Researcher: The starting design is a nanobody against the delta subunit of 2-oxoglutarate ferredoxin oxidoreductase from Desulfovibrio.

Target: MSAEKKTFTVRVNAERCKACGYCKEMCPKQVYDFGEELNAAGYKYMAVVAMERCIGCRTCMMVCPDFATQVDDND

Starting nanobody: QLQLVESGGGLVQAGGSMRLSCAASGTSSDNFYGWHRQAPGKQRELVAKIFFLLPDYDDSVKGRFTISRDNTKNTVYLQMNSLKVEDTAVYYCAALSSIYGYESYWGQGTQVTVSS

How does it sit?

Modeller: Every structure and change in binding here is a prediction, with nothing measured. Numbering runs sequentially along each chain, without an antibody scheme.

Much of the interface surrounds a target helix bearing Thr59, Met61, Met62 and Val63. The binder covers it with Phe32 in CDR1, framework His36 and Leu46, and Ala94 and Leu96 in CDR3. CDR2 lies against target Phe67, while framework Gln43 and Arg44 hold a target strand.

Researcher: Does the G34I+D58I mutant outperform the starting design, our first baseline?

Modeller: No, it is predicted to bind far worse, and has no reliable pose. In the baseline, Gly34 in CDR1 grazes target Met62, while Asp58 in CDR2 forms a salt bridge with target Arg16 and rests on target Phe67. A branched isoleucine may not fit where glycine sits, and the other mutation removes a charge, but their effects cannot be separated.

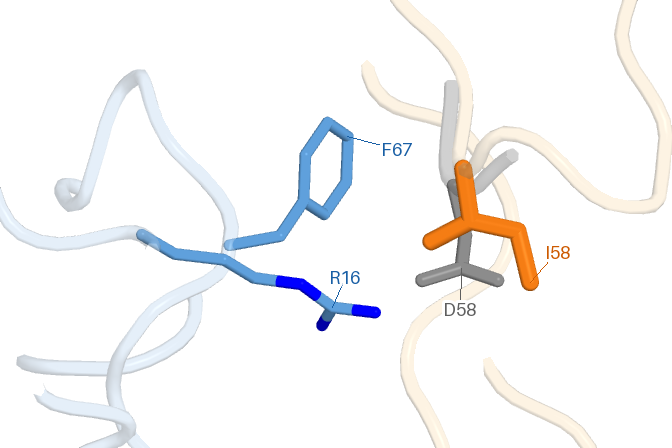
D58I beside target Arg16 and Phe67, with the old side chain gray, the new one orange and target residues blue. Only one of the repeated predictions is pictured each time, with dashes for its possible hydrogen bonds; the text goes by what most predictions agree on, which may be fewer bonds.

Researcher: Does Y57W reduce binding?

Modeller: Yes, predicted binding falls. Tyrosine and tryptophan at this CDR2 position both only brush target Phe67, so the contacts don't explain the loss.

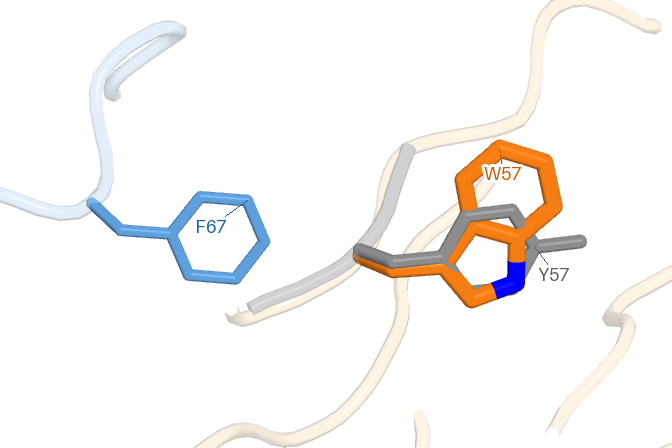
Y57W beside target Phe67.

Researcher: How does N31Y alter recognition of the target?

Modeller: Modelled recognition worsens. This CDR1 residue makes no lasting target contact as either asparagine or tyrosine, leaving the cause unclear.

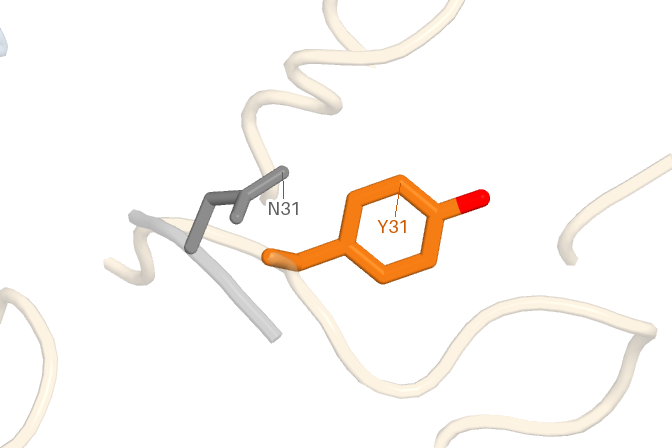
N31Y, with the old binder laid onto the new pose and no target residue close enough to draw.

Researcher: Is it fair to say Y33W+L96F outperforms the baseline?

Modeller: No, it is predicted to underperform. In the baseline, Tyr33 in CDR1 skims target Met62, and Leu96 in CDR3 nestles against target Thr59 and Met62. Enlarging both could crowd the helix, but the mutant's placement is too uncertain to tell.

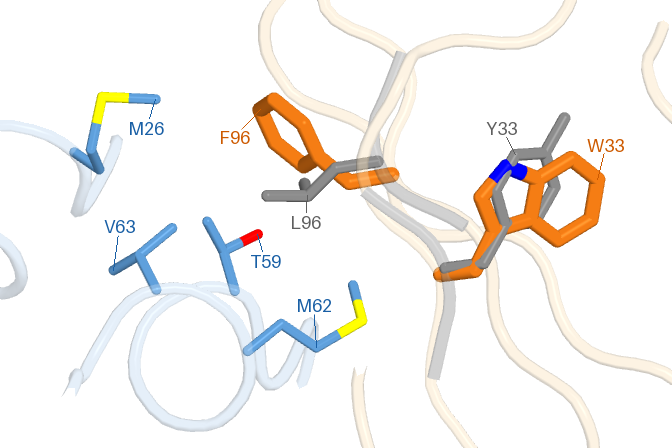
Y33W+L96F with target Met26, Thr59, Met62 and Val63.

Researcher: Does F32W+L96R weaken binding?

Modeller: Yes, computed binding drops sharply, and no dependable pose emerges. The mutations enlarge the ring that meets target Val63 and put a charge where leucine meets target Thr59 and Met62. Burying arginine there is plausibly costly, though the tryptophan may contribute.

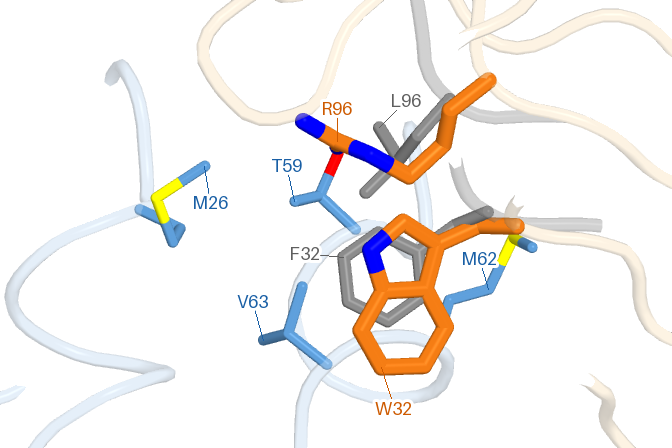
F32W+L96R with target Met26, Thr59, Met62 and Val63.

Researcher: What does L96F alone do to recognition?

Modeller: It worsens in the prediction. Phenylalanine keeps target Thr59 and reaches target Met26 and Val63, but gives up Met62. I infer that leucine's fit against that methionine is worth more than the ring's wider reach.

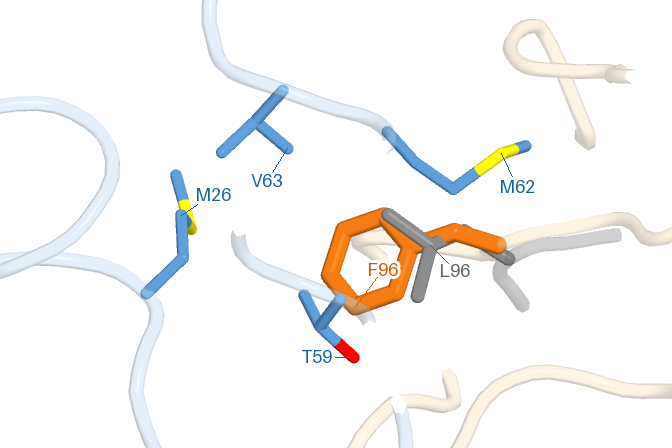
L96F among target Met26, Thr59, Met62 and Val63.

Researcher: Does S104M bind better than the baseline?

Modeller: Yes, it is predicted to, and it becomes the new baseline. Ser104 in CDR3 hydrogen-bonds to the backbone of target Cys57. Methionine trades that bond for packing along target Cys57, Arg58, Thr59 and Met62. Its flexible, nonpolar chain probably fills space that serine leaves open.

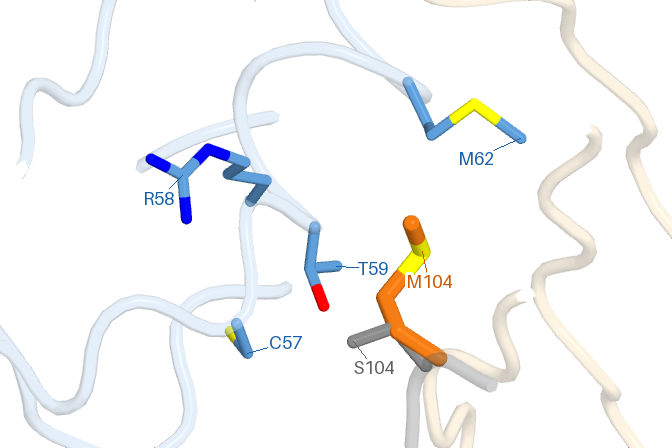
S104M with target Cys57, Arg58, Thr59 and Met62.

Researcher: With Met104 in the binder, does L96F reduce binding?

Modeller: Yes, predicted binding falls again. The ring touches target Met26 and Thr59 but once more loses Met62, which supports the idea that leucine's shape suits this spot.

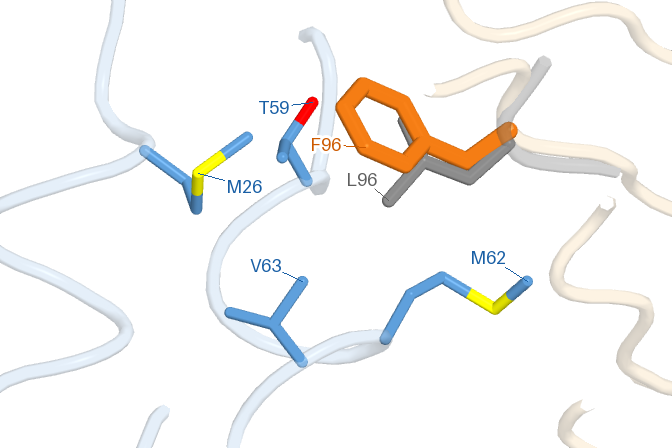
L96F in the Met104 binder, with target Met26, Thr59, Met62 and Val63.

Researcher: How does K49M change recognition?

Modeller: Predicted recognition becomes far worse, with no trustworthy pose. Lys49 in CDR2 donates hydrogen bonds to the backbone of target Met62 and Cys64 and lies against target Phe67. Methionine offers a similar nonpolar stalk without the amino group, suggesting that those bonds anchor the binder.

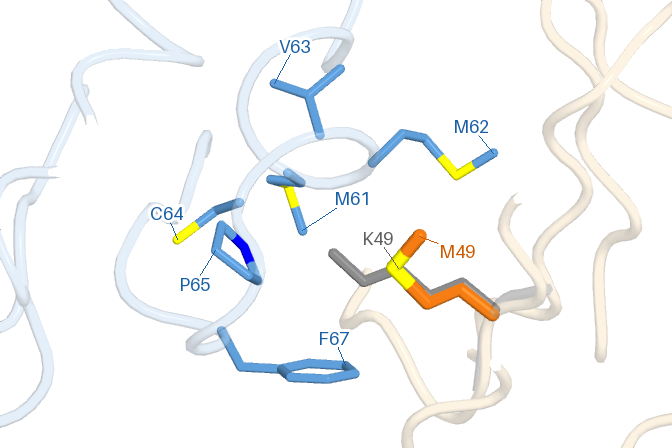
K49M laid onto the earlier design's pose, with target Met61, Met62, Val63, Cys64, Pro65 and Phe67.

Researcher: Would D58G+Y102W outperform the baseline?

Modeller: No, it is expected to fall far short. Glycine loses the salt bridge to target Arg16 and most contact with target Phe67. In CDR3, tryptophan rests on target Met26 just as tyrosine does. Binder Leu46 also slips off target Met62. A looser CDR2 or the larger ring could be responsible.

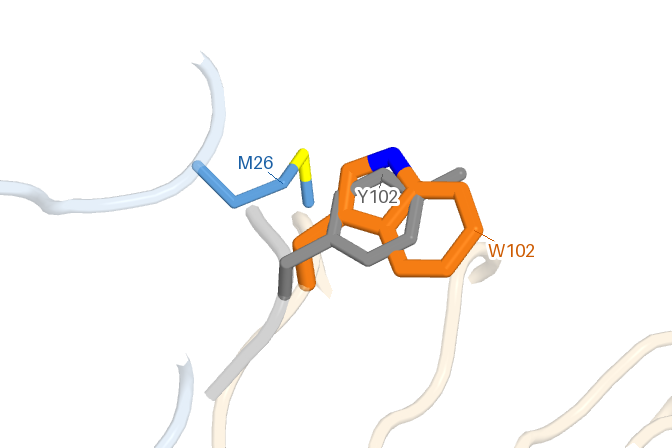
Y102W beside target Met26.

Researcher: Does Y33F cost any binding?

Modeller: No, predicted binding holds about level. Either ring only grazes target Met62, so the hydroxyl seems to matter little. The baseline keeps Tyr33.

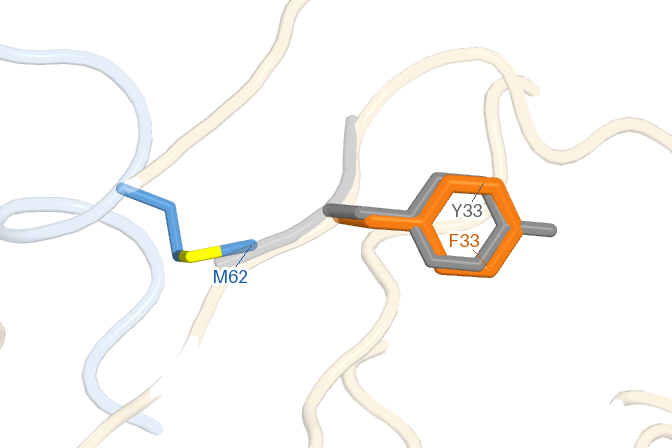
Y33F beside target Met62.

Researcher: How does F32Y+D56A affect recognition?

Modeller: It becomes much worse in the model. Binder residue 32 goes from brushing target Met62 to packing against it, while residue 56 in CDR2 stays on target Phe67. The pose shifts: binder Glu45 pairs with target Arg16, binder Lys49 bonds to the backbone of target Met61, and binder Phe51 meets target Met62.

However, binder Gln43 and Arg44 release the target strand at Gln70, Asp72 and Asp73. The new contacts apparently fail to compensate, though neither mutation can be singled out.

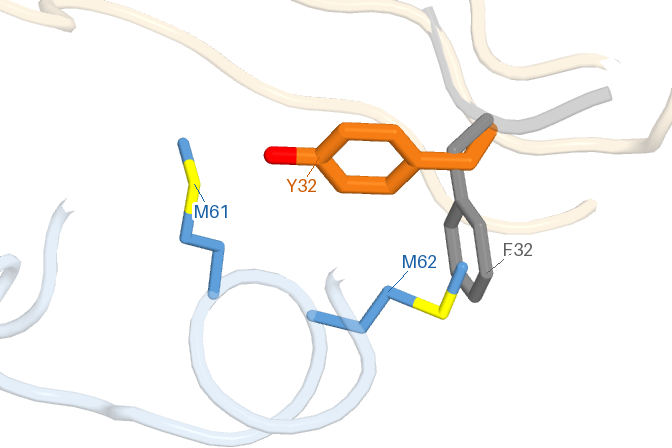
F32Y with target Met61 and Met62, the old binder laid onto the new pose.

Researcher: Does M104F improve on the baseline?

Modeller: No, predicted binding is far worse and the pose is unresolved. Methionine lies along target Cys57, Arg58, Thr59 and Met62, and a rigid ring probably cannot follow that surface. Being hydrophobic seems insufficient here.

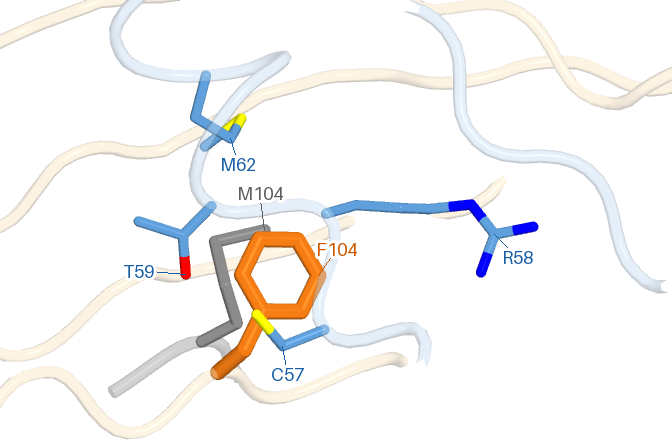
M104F with target Cys57, Arg58, Thr59 and Met62.

Researcher: Does D58M reduce binding?

Modeller: No, computed binding is about the same, and the baseline keeps Asp58. Methionine loses the salt bridge to target Arg16 and hardly meets target Phe67, but the binder's neighbouring framework Asp59 takes over the bridge. That may compensate, and it cautions against blaming the earlier paired losses simply on removing Asp58.

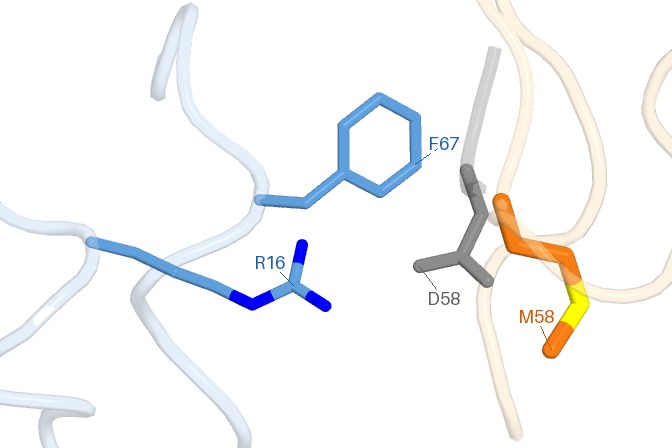
D58M with target Arg16 and Phe67.

Researcher: How does L96D alter recognition?

Modeller: Predicted recognition deteriorates greatly, leaving no reliable pose. A short, charged side chain replaces the leucine against target Thr59 and Met62. It would probably have to shed water while offering little packing in return.

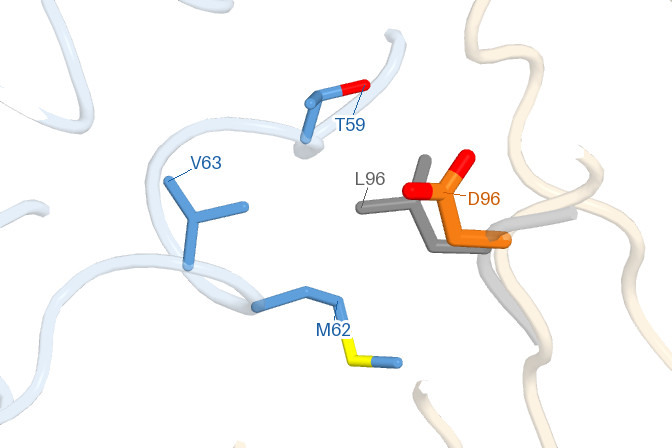
L96D laid onto the earlier design's pose, with target Thr59, Met62 and Val63.

Researcher: Does G101P outperform the baseline?

Modeller: Yes, it is predicted to bind better, and it is carried forward. Neither residue at this CDR3 position keeps contact with the target, so contacts offer no explanation. Proline restricts the backbone and might hold the loop in a useful shape.

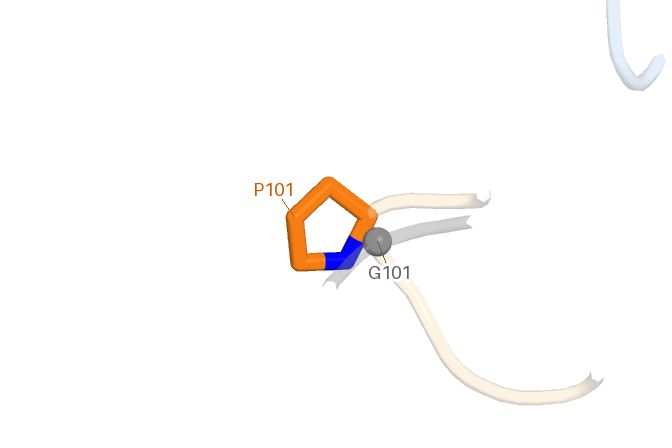
G101P, with no target residue close enough to draw.

Researcher: Does F52K+D56A weaken binding?

Modeller: No, predicted binding increases, and both CDR2 mutations join the baseline. Residue 52 has no steady partner on the target before or after, and alanine retains aspartate's packing on target Phe67. Elsewhere, binder Phe32 settles against target Val63, and binder Lys49 gains a bond to the backbone of target Met61.

Alanine may suit the aromatic surface, or the added net positive charge may help. Since D56A also appears in a much poorer mutant, neither mutation can take the credit alone.

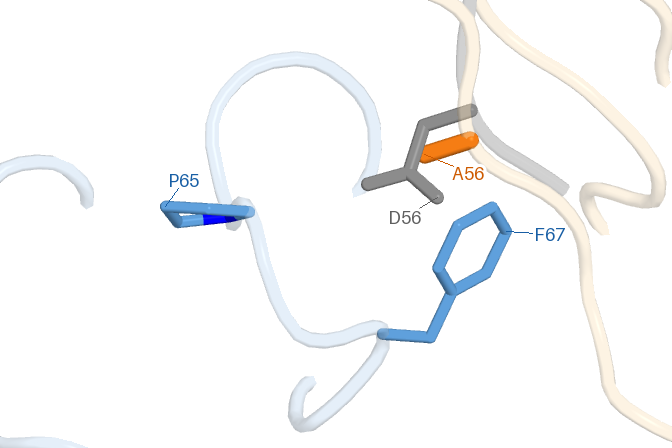
D56A beside target Pro65 and Phe67.

Researcher: Which design is best overall?

Modeller: The one carrying F52K+D56A+G101P+S104M. It is predicted to bind far better than the start, with a confidently modelled interface.

Final nanobody: QLQLVESGGGLVQAGGSMRLSCAASGTSSDNFYGWHRQAPGKQRELVAKIFKLLPAYDDSVKGRFTISRDNTKNTVYLQMNSLKVEDTAVYYCAALSSIYPYEMYWGQGTQVTVSS

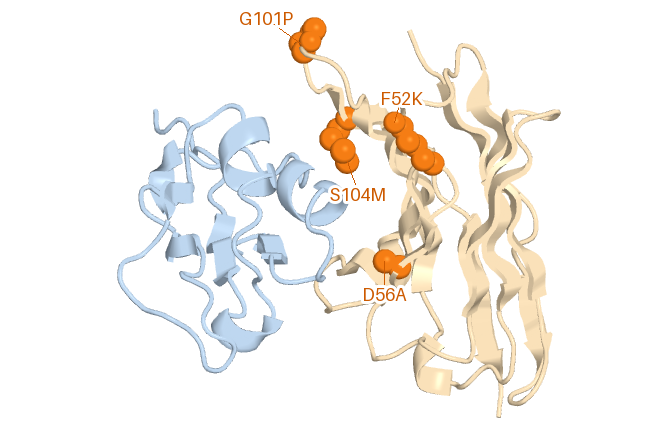
The whole final complex, with the target pale blue, the binder pale orange and side chains that differ from the start as orange spheres.

Researcher: What does this target want from a binder?

Modeller: The predictions favor well-fitted nonpolar side chains around target Thr59 and Met62: leucine at binder position 96 and flexible methionine at 104. They also favor lysine at 49, bonding to the target backbone.

Around that core, the best design keeps binder Leu46 and Ala94 on target Met62, Phe32 on target Val63, Tyr102 on target Met26 and Trp106 on target Arg58. Binder Gln43 and Arg44 hold the strand, and an acid at 58 or 59 pairs with target Arg16. Proline at 101 is favored too, as is lysine at 52 together with alanine at 56.

The predictions argue against phenylalanine at binder position 96 or 104, a charge at 96, losing the amino group at 49, and bigger side chains such as tyrosine at 31 or tryptophan at 57. They favor a close fit to the helix, with the polar anchors intact, over added bulk.